Nanobody replacements against a PadR family transcriptional regulator

The target is a DNA-binding PadR family transcriptional regulator from Micromonosporaceae: MSGPKLRVTPDVARLLQEFLQEPTQPRYGYDLMASTGFPSGKIYPMFAKLVAAEWLVKERENIDPAAEGRPVRHFYRINPDMIAVVRQELAALSQYIAPRPATALRPGFGHA

Starting nanobody, numbered sequentially along the chain like the target: EVQLVESGGGLVQAGGSLRLSCVASGITIGGGPMAWYRQPPGNERDWVATIIDDMTDYADSVKGRFTVSRDNAKNTLYLQMNSLEPEDTATYYCWDYDNNIWGQGTLVTVSS

Co-folded model of the target and the binder:
């Protein structure tokens, strides 16, 4: 029996590219809504799937909400252990959809 | 056990109002992202409203008529639905993004 697989759709890829611009910087979901244009009803299910796959790490403020009188805020970051995997998946998707310019070609390797 | 239980659905005439409740148990629903979705009969589940900290966001079809809120003391998420229309007929679900759990749903039927 196969379990659920992480599918990198174009929308998920666009979201991951936002994280990869500054992989060490945590991002609030609210800011990512603004930069991607995705509404919360779209982007938050993507966060949930990516956190479940361990591609993102969800971090919550280290506060006591009762003591602070406000809700804990949370933010997301690319899992540092998964950056190479994420970059490889995005590169593969880009190559499949639209061939890259000559800079994506390997000299001499494709002639054998 | 972590549970979300929706209630407050029922039969209401067009133009009427209902308030839905989603009571959480086994978790505290602080300021983390939570949402209402709905599934009209024979259709896919649609996003309705989201609350994150003190930010709220709504689908265009319900803006100005529906209000999402939460009461941390009661561990409860609410959806106030005013000016109900037959197109609002659906099973309404709450979702806690942090725990990736759904409630079982509460049916709202709006008669014309």
């Amino acid at each position: 029996m196969s379990g659920p697989k992480l599918r990198v759709t174009p929308d998920v890829a666009r979201l991951l590219q936002e994280f990869l611009q500054e992989p060490t910087q945590p991002r609030y979901g609210y800011d990512l809504m603004a930069s991607t244009g995705f509404p919360s009803g779209k982007i938050y299910p993507m966060f949930a799937k990516l956190v479940a796959a361990e591609w993102l790490v969800k971090e919550r403020e280290n506060i006591d909400p009762a003591a602070e009188g406000r809700p804990v805020r949370h933010f997301y970051r690319i899992n540092p252990d998964m950056i190479a995997v994420v970059r490889q998946e995005l590169a593969a998707l880009s190559q499949y959809i639209a061939p890259r310019p000559a800079t994506a070609l390997r000299p001499g390797f494709g002639h054998a | 056990e972590v549970q979300l239980v929706e209630s407050g659905g029922g039969l209401v005439q067009a133009g009427g109002s209902l308030r839905l409740s989603c009571v959480a148990s086994g978790i505290t629903i602080g300021g983390g992202p939570m949402a209402w979705y709905r599934q009209p009969p024979g259709n896919e589940r649609d996003w309705v409203a989201t609350i994150i900290d003190d930010m709220t966001d709504y689908a265009d079809s319900v803006k100005g008529r529906f209000t999402v809120s939460r009461d941390n003391a009661k561990n409860t998420l609410y959806l106030q639905m005013n000016s109900l229309e037959p197109e609002d007929t659906a099973t309404y679900y709450c979702w806690d993004y942090d725990n990736n759990i759904w409630g079982q749903g509460t049916l709202v039927t709006v008669s014309s």

All structures and binding outcomes described here are computed, not measured.

Round 1. The P33->V + M55->H variant's affinity is estimated to be higher than that of the starting design. In CDR1, V33 rests against target Y44, as proline did. In CDR2, H55 keeps methionine's contact with target Y30 but leaves target M33, which binder D57 now touches. Binder D53 gains a hydrogen bond to target Y28. Neither replacement can be credited alone, and both are carried forward.

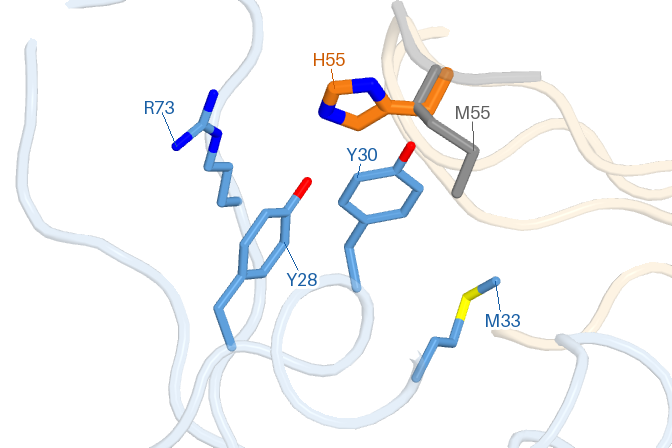
M55->H beside target Y28, Y30, M33 and R73, with the old side chain in gray, the new one in orange and target residues in blue. Dashes in these pictures mark polar contacts in a single prediction; only those that persist from model to model count as bonds in the text.

Round 2. Given D57->P, the variant is expected to fall far short of the best design so far. This CDR2 aspartate touches target M33 and hydrogen-bonds to target S40, including its backbone. With proline, no reliable binding pose emerges, plausibly because the ring cannot supply those bonds and also constrains the binder's backbone.

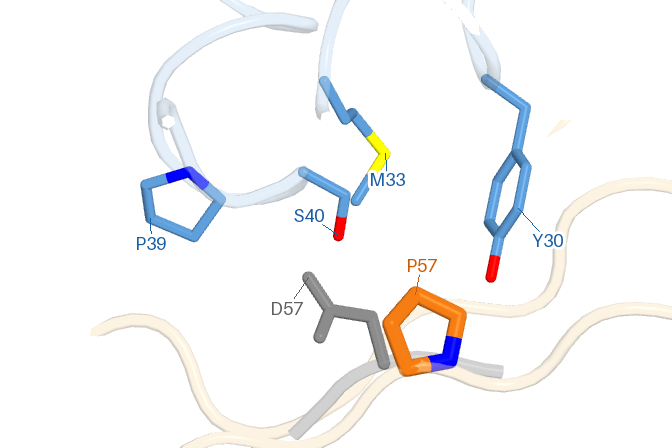
D57->P near target Y30, M33, P39 and S40.

Round 3. V33->I + I52->Y is predicted to make the nanobody bind worse. I33 retains target Y44 and reaches H74, while Y52 in CDR2 keeps Y44 but trades target Y30 for M33 and S40. CDR3 gains contacts, but the bond from binder D53 to target Y28 and the contact of binder D57 with target M33 disappear. The larger side chains may disturb the fit of CDR2.

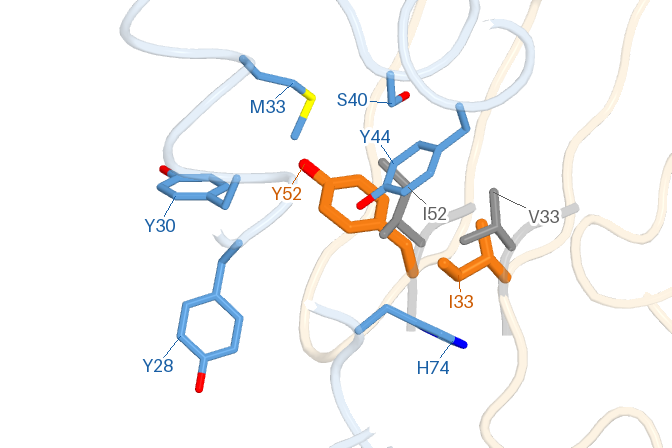
V33->I + I52->Y among target Y28, Y30, M33, S40, Y44 and H74.

Round 4. With T50->N + D53->L, affinity will probably decrease sharply. These CDR2 positions originally hydrogen-bond to target S40 and Y28, respectively, and the variant cannot be placed on the target with confidence. Leucine has no polar side chain to offer, and asparagine differs from threonine in shape, but their effects cannot be separated.

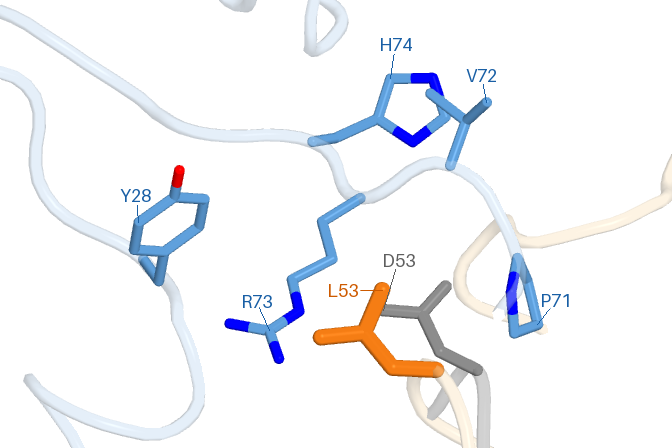
D53->L near target Y28, P71, V72, R73 and H74.

Round 5. The interface of D53->G + Y97->F is likely about as good as that of the best design so far. G53 gives up the bond to target Y28 and only grazes P71. In CDR3, F97 loses the hydrogen bond to target Y76 but still lies against Y44, F47, A48 and Y76, and adds K58. Binder W95 gains contact with target Y44 and A48. Either the two bonds are dispensable here or the added packing offsets them. The pair is not kept.

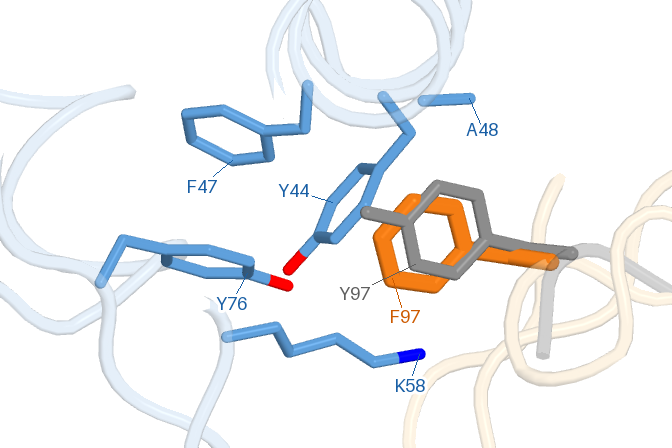
Y97->F among target Y44, F47, A48, K58 and Y76.

Round 6. Once T50->Y + H55->N is made, the modelled interaction is severely undermined. Binder T50 had bonded to target S40 and binder H55 had leaned on target Y30, but the variant yields no dependable pose. A bulky ring in place of threonine and the loss of histidine's ring could each contribute.

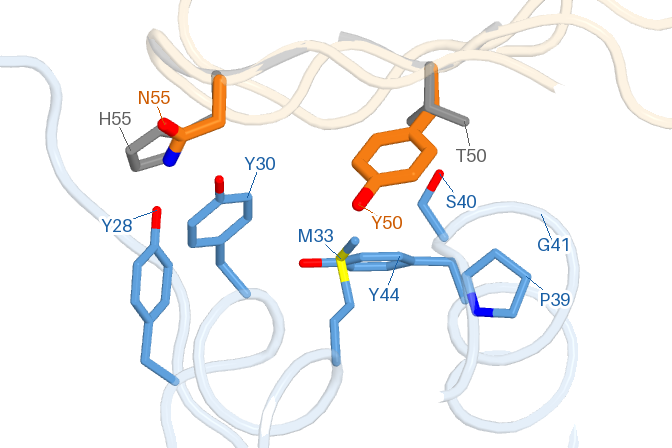
T50->Y + H55->N laid onto the earlier pose, near target Y30, S40, G41 and Y44.

Round 7. The D54->Y variant's affinity is estimated to be close to that of the best design so far. The CDR2 aspartate has no persistent contact with the target, whereas tyrosine reaches target P71 and R73. This added contact brings no evident benefit, and D54 stays.

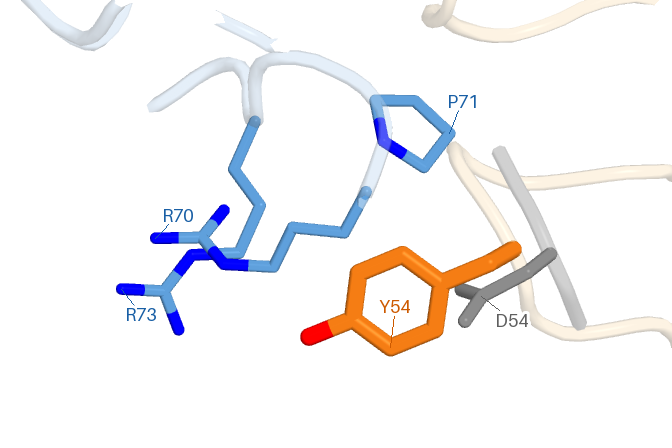
D54->Y beside target R70, P71 and R73.

Round 8. Given I29->F + G32->V, the variant is expected to surpass the best design so far. Neither original CDR1 residue engages the target steadily. F29 now lies against target P65, G69, R70 and P71, and V32 meets P71 and R73. Proline rings and the aliphatic stems of arginines offer nonpolar surface, which probably suits these side chains. Binder H55 also gains a hydrogen bond to target Y30, and binder D98 one to target H74. Both replacements are carried forward.

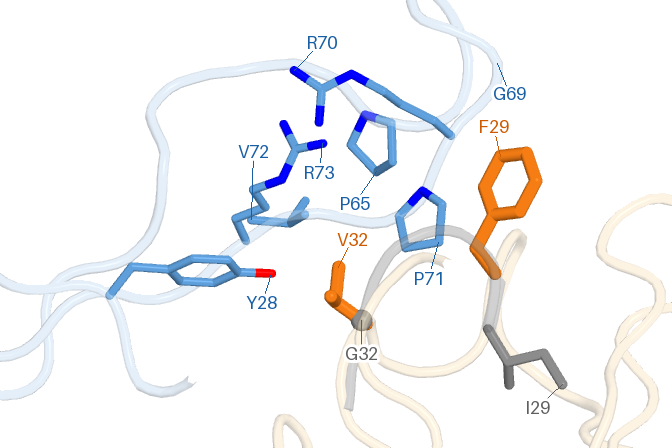
I29->F + G32->V with target P65, G69, R70, P71 and R73, the old binder laid onto the new pose.

Round 9. F29->W + T50->Y is predicted to make the nanobody bind worse. W29 covers the same four target residues as phenylalanine, so its larger ring finds no new partner. Y50 spreads over target S40, G41 and Y44 but loses the hydrogen bond to S40. A poorer fit at position 50 is a plausible cause, though tryptophan may share responsibility.

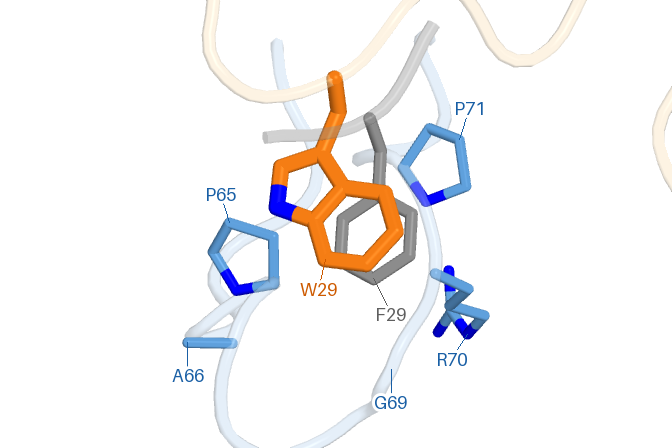
F29->W against target P65, A66, G69, R70 and P71.

Round 10. With F29->I + V33->P, affinity will probably drop steeply. Both CDR1 positions revert to their starting residues, and no trustworthy pose remains. The change removes the aromatic ring from target P65 and G69 to P71, and puts a rigid proline at the position facing target Y44. The retained V32 evidently cannot compensate.

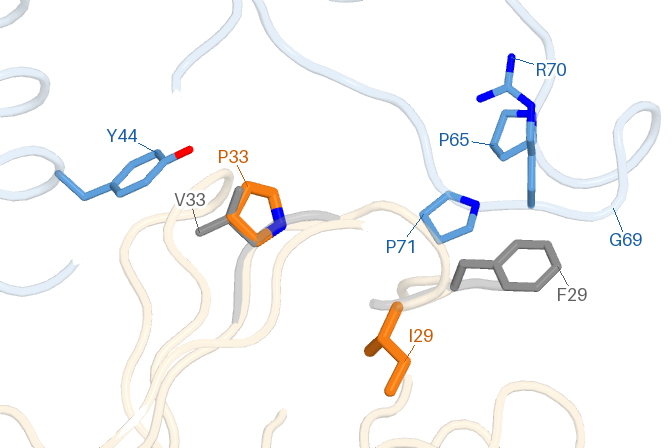
F29->I + V33->P laid onto the earlier pose, near target Y44, P65, G69, R70 and P71.

Round 11. The interface of T28->E + T50->H is likely much worse than that of the best design so far. In CDR1, T28 has no lasting contact, whereas E28 forms a salt bridge with target R60. H50 preserves the hydrogen bond to target S40. However, the pose shifts and binder F29 leaves target P65, G69 and R70, a loss that may outweigh the new charge pair.

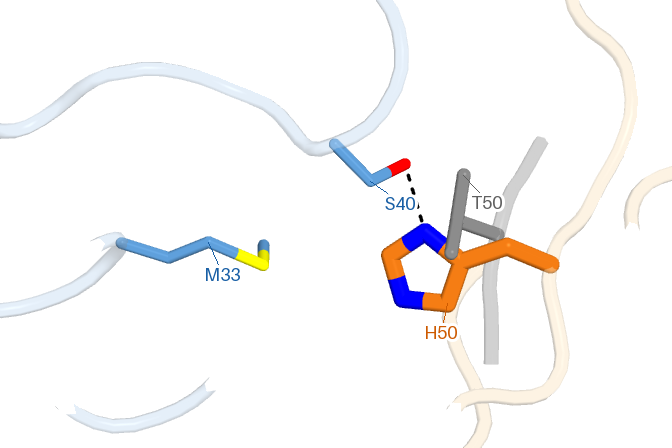
T50->H beside target M33 and S40.

Round 12. Once Y97->Q is made, the modelled interaction is strengthened. Glutamine keeps tyrosine's contact with target Y44 and its hydrogen bond to Y76, and the backbone at position 97 now bonds to target K58. Binder W95 also settles against target Y44. A slimmer, flexible polar side chain may let CDR3 seat better while still satisfying Y76. Q97 is carried forward.

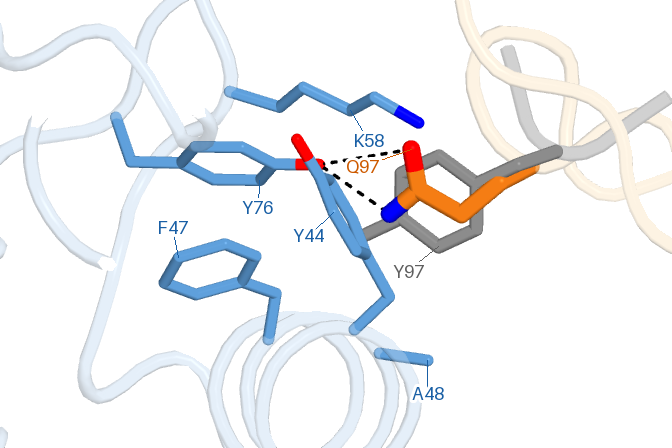
Y97->Q among target Y44, F47, A48, K58 and Y76.

Round 13. The V32->L + Q97->F variant's affinity is estimated to be far lower than that of the best design so far. L32 moves off target P71 onto V72 and H74, keeping R73, while binder F29 loses target P65, G69 and R70. F97 touches more target residues than glutamine but forfeits the hydrogen bonds to K58 and Y76. New contacts, including a salt bridge from binder D98 to target K58, apparently do not make up for these losses.

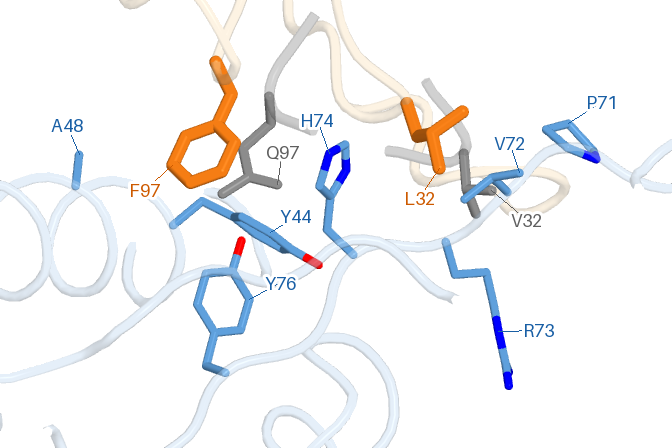
V32->L + Q97->F with target Y44, A48, P71, V72, R73, H74 and Y76.

Round 14. Given T50->H alone, the variant is expected to fall well short of the best design so far. Histidine still bonds to target S40 and now touches Y44, while binder W95 loses its contact with that tyrosine. The contacts hardly explain so large a decline, but the result suggests that threonine's compact shape matters beyond its hydrogen bond.

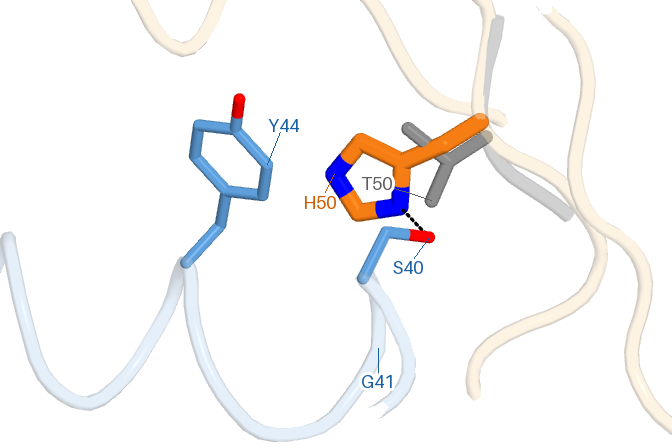
T50->H beside target S40, G41 and Y44.

Round 15. F29->I + H55->S is predicted to make the nanobody bind much worse. S55 preserves both the packing and the hydrogen bond with target Y30. I29, however, has no steady partner, binder V32 leaves target P71 and R73, and binder D53 loses its bond to target Y28. Together with round 10, this points to F29 as an anchor for CDR1, although neither round isolates it.

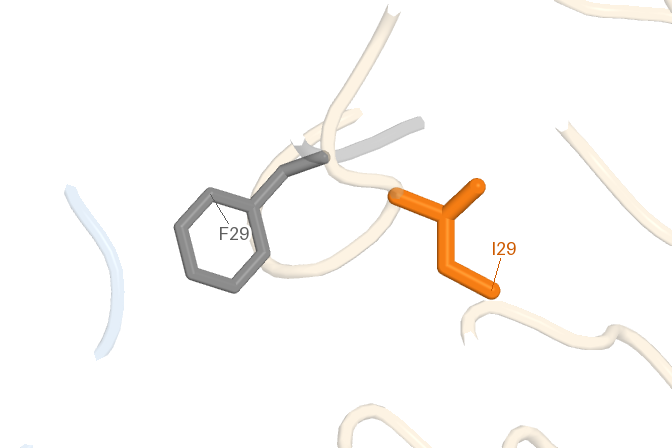
F29->I, with the old binder laid onto the new pose and no target residue close enough to be drawn.

Round 16. With Q97->F alone, affinity will probably decrease. Phenylalanine lies against target Y44, F47, A48 and Y76, but the bonds to K58 and Y76 vanish and binder W95 leaves target Y44. Wider nonpolar contact seems a poor exchange for the arrangement glutamine allows. The decline is milder than in round 13, suggesting that L32 adds a penalty there.

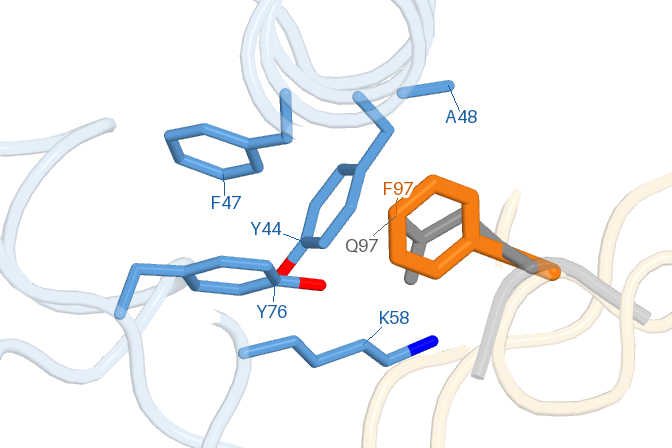
Q97->F among target Y44, F47, A48, K58 and Y76.

The best design overall comes from round 12 and carries I29->F + G32->V + P33->V + M55->H + Y97->Q. It is predicted to bind far better than the starting design, with moderate confidence in the modelled interface.

Final sequence: EVQLVESGGGLVQAGGSLRLSCVASGITFGGVVMAWYRQPPGNERDWVATIIDDHTDYADSVKGRFTVSRDNAKNTLYLQMNSLEPEDTATYYCWDQDNNIWGQGTLVTVSS

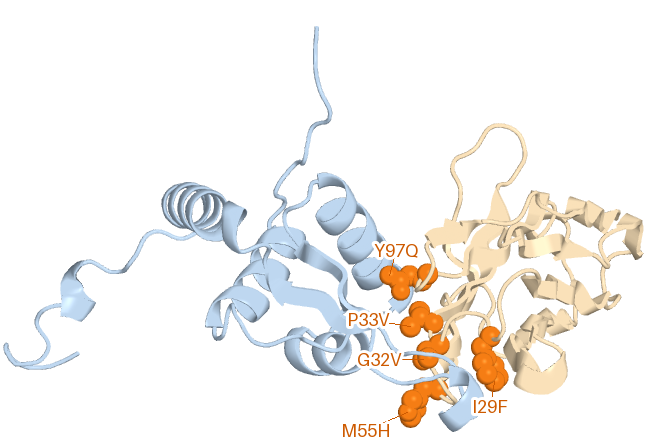
The final complex, with the target in pale blue, the binder in pale orange and side chains that differ from the start as orange spheres.

For this target, the predictions favor an aromatic ring at binder position 29 and a compact nonpolar side chain at 32, specifically phenylalanine and valine, to cover target P65 and the loop from G69 to R73. Target Y44 is best surrounded by binder V33, I52, W95 and Q97. At target S40, the preferred partners are a small hydroxyl-bearing threonine at binder position 50 and a hydrogen-bonding aspartate at 57, while binder H55 meets target Y30. At binder position 97, glutamine is favored over tyrosine or phenylalanine, bonding to target Y76 and, through its backbone, to K58.

The predictions argue against proline at binder position 57, phenylalanine in place of Q97, and replacing T50, since every variant that does so fares worse. Isoleucine at 29 and larger side chains at 32, 33 or 52 also look unfavorable, though these appear only in paired replacements. Extra contacts alone are not expected to help, especially when they come at the cost of F29's hold on the target loop.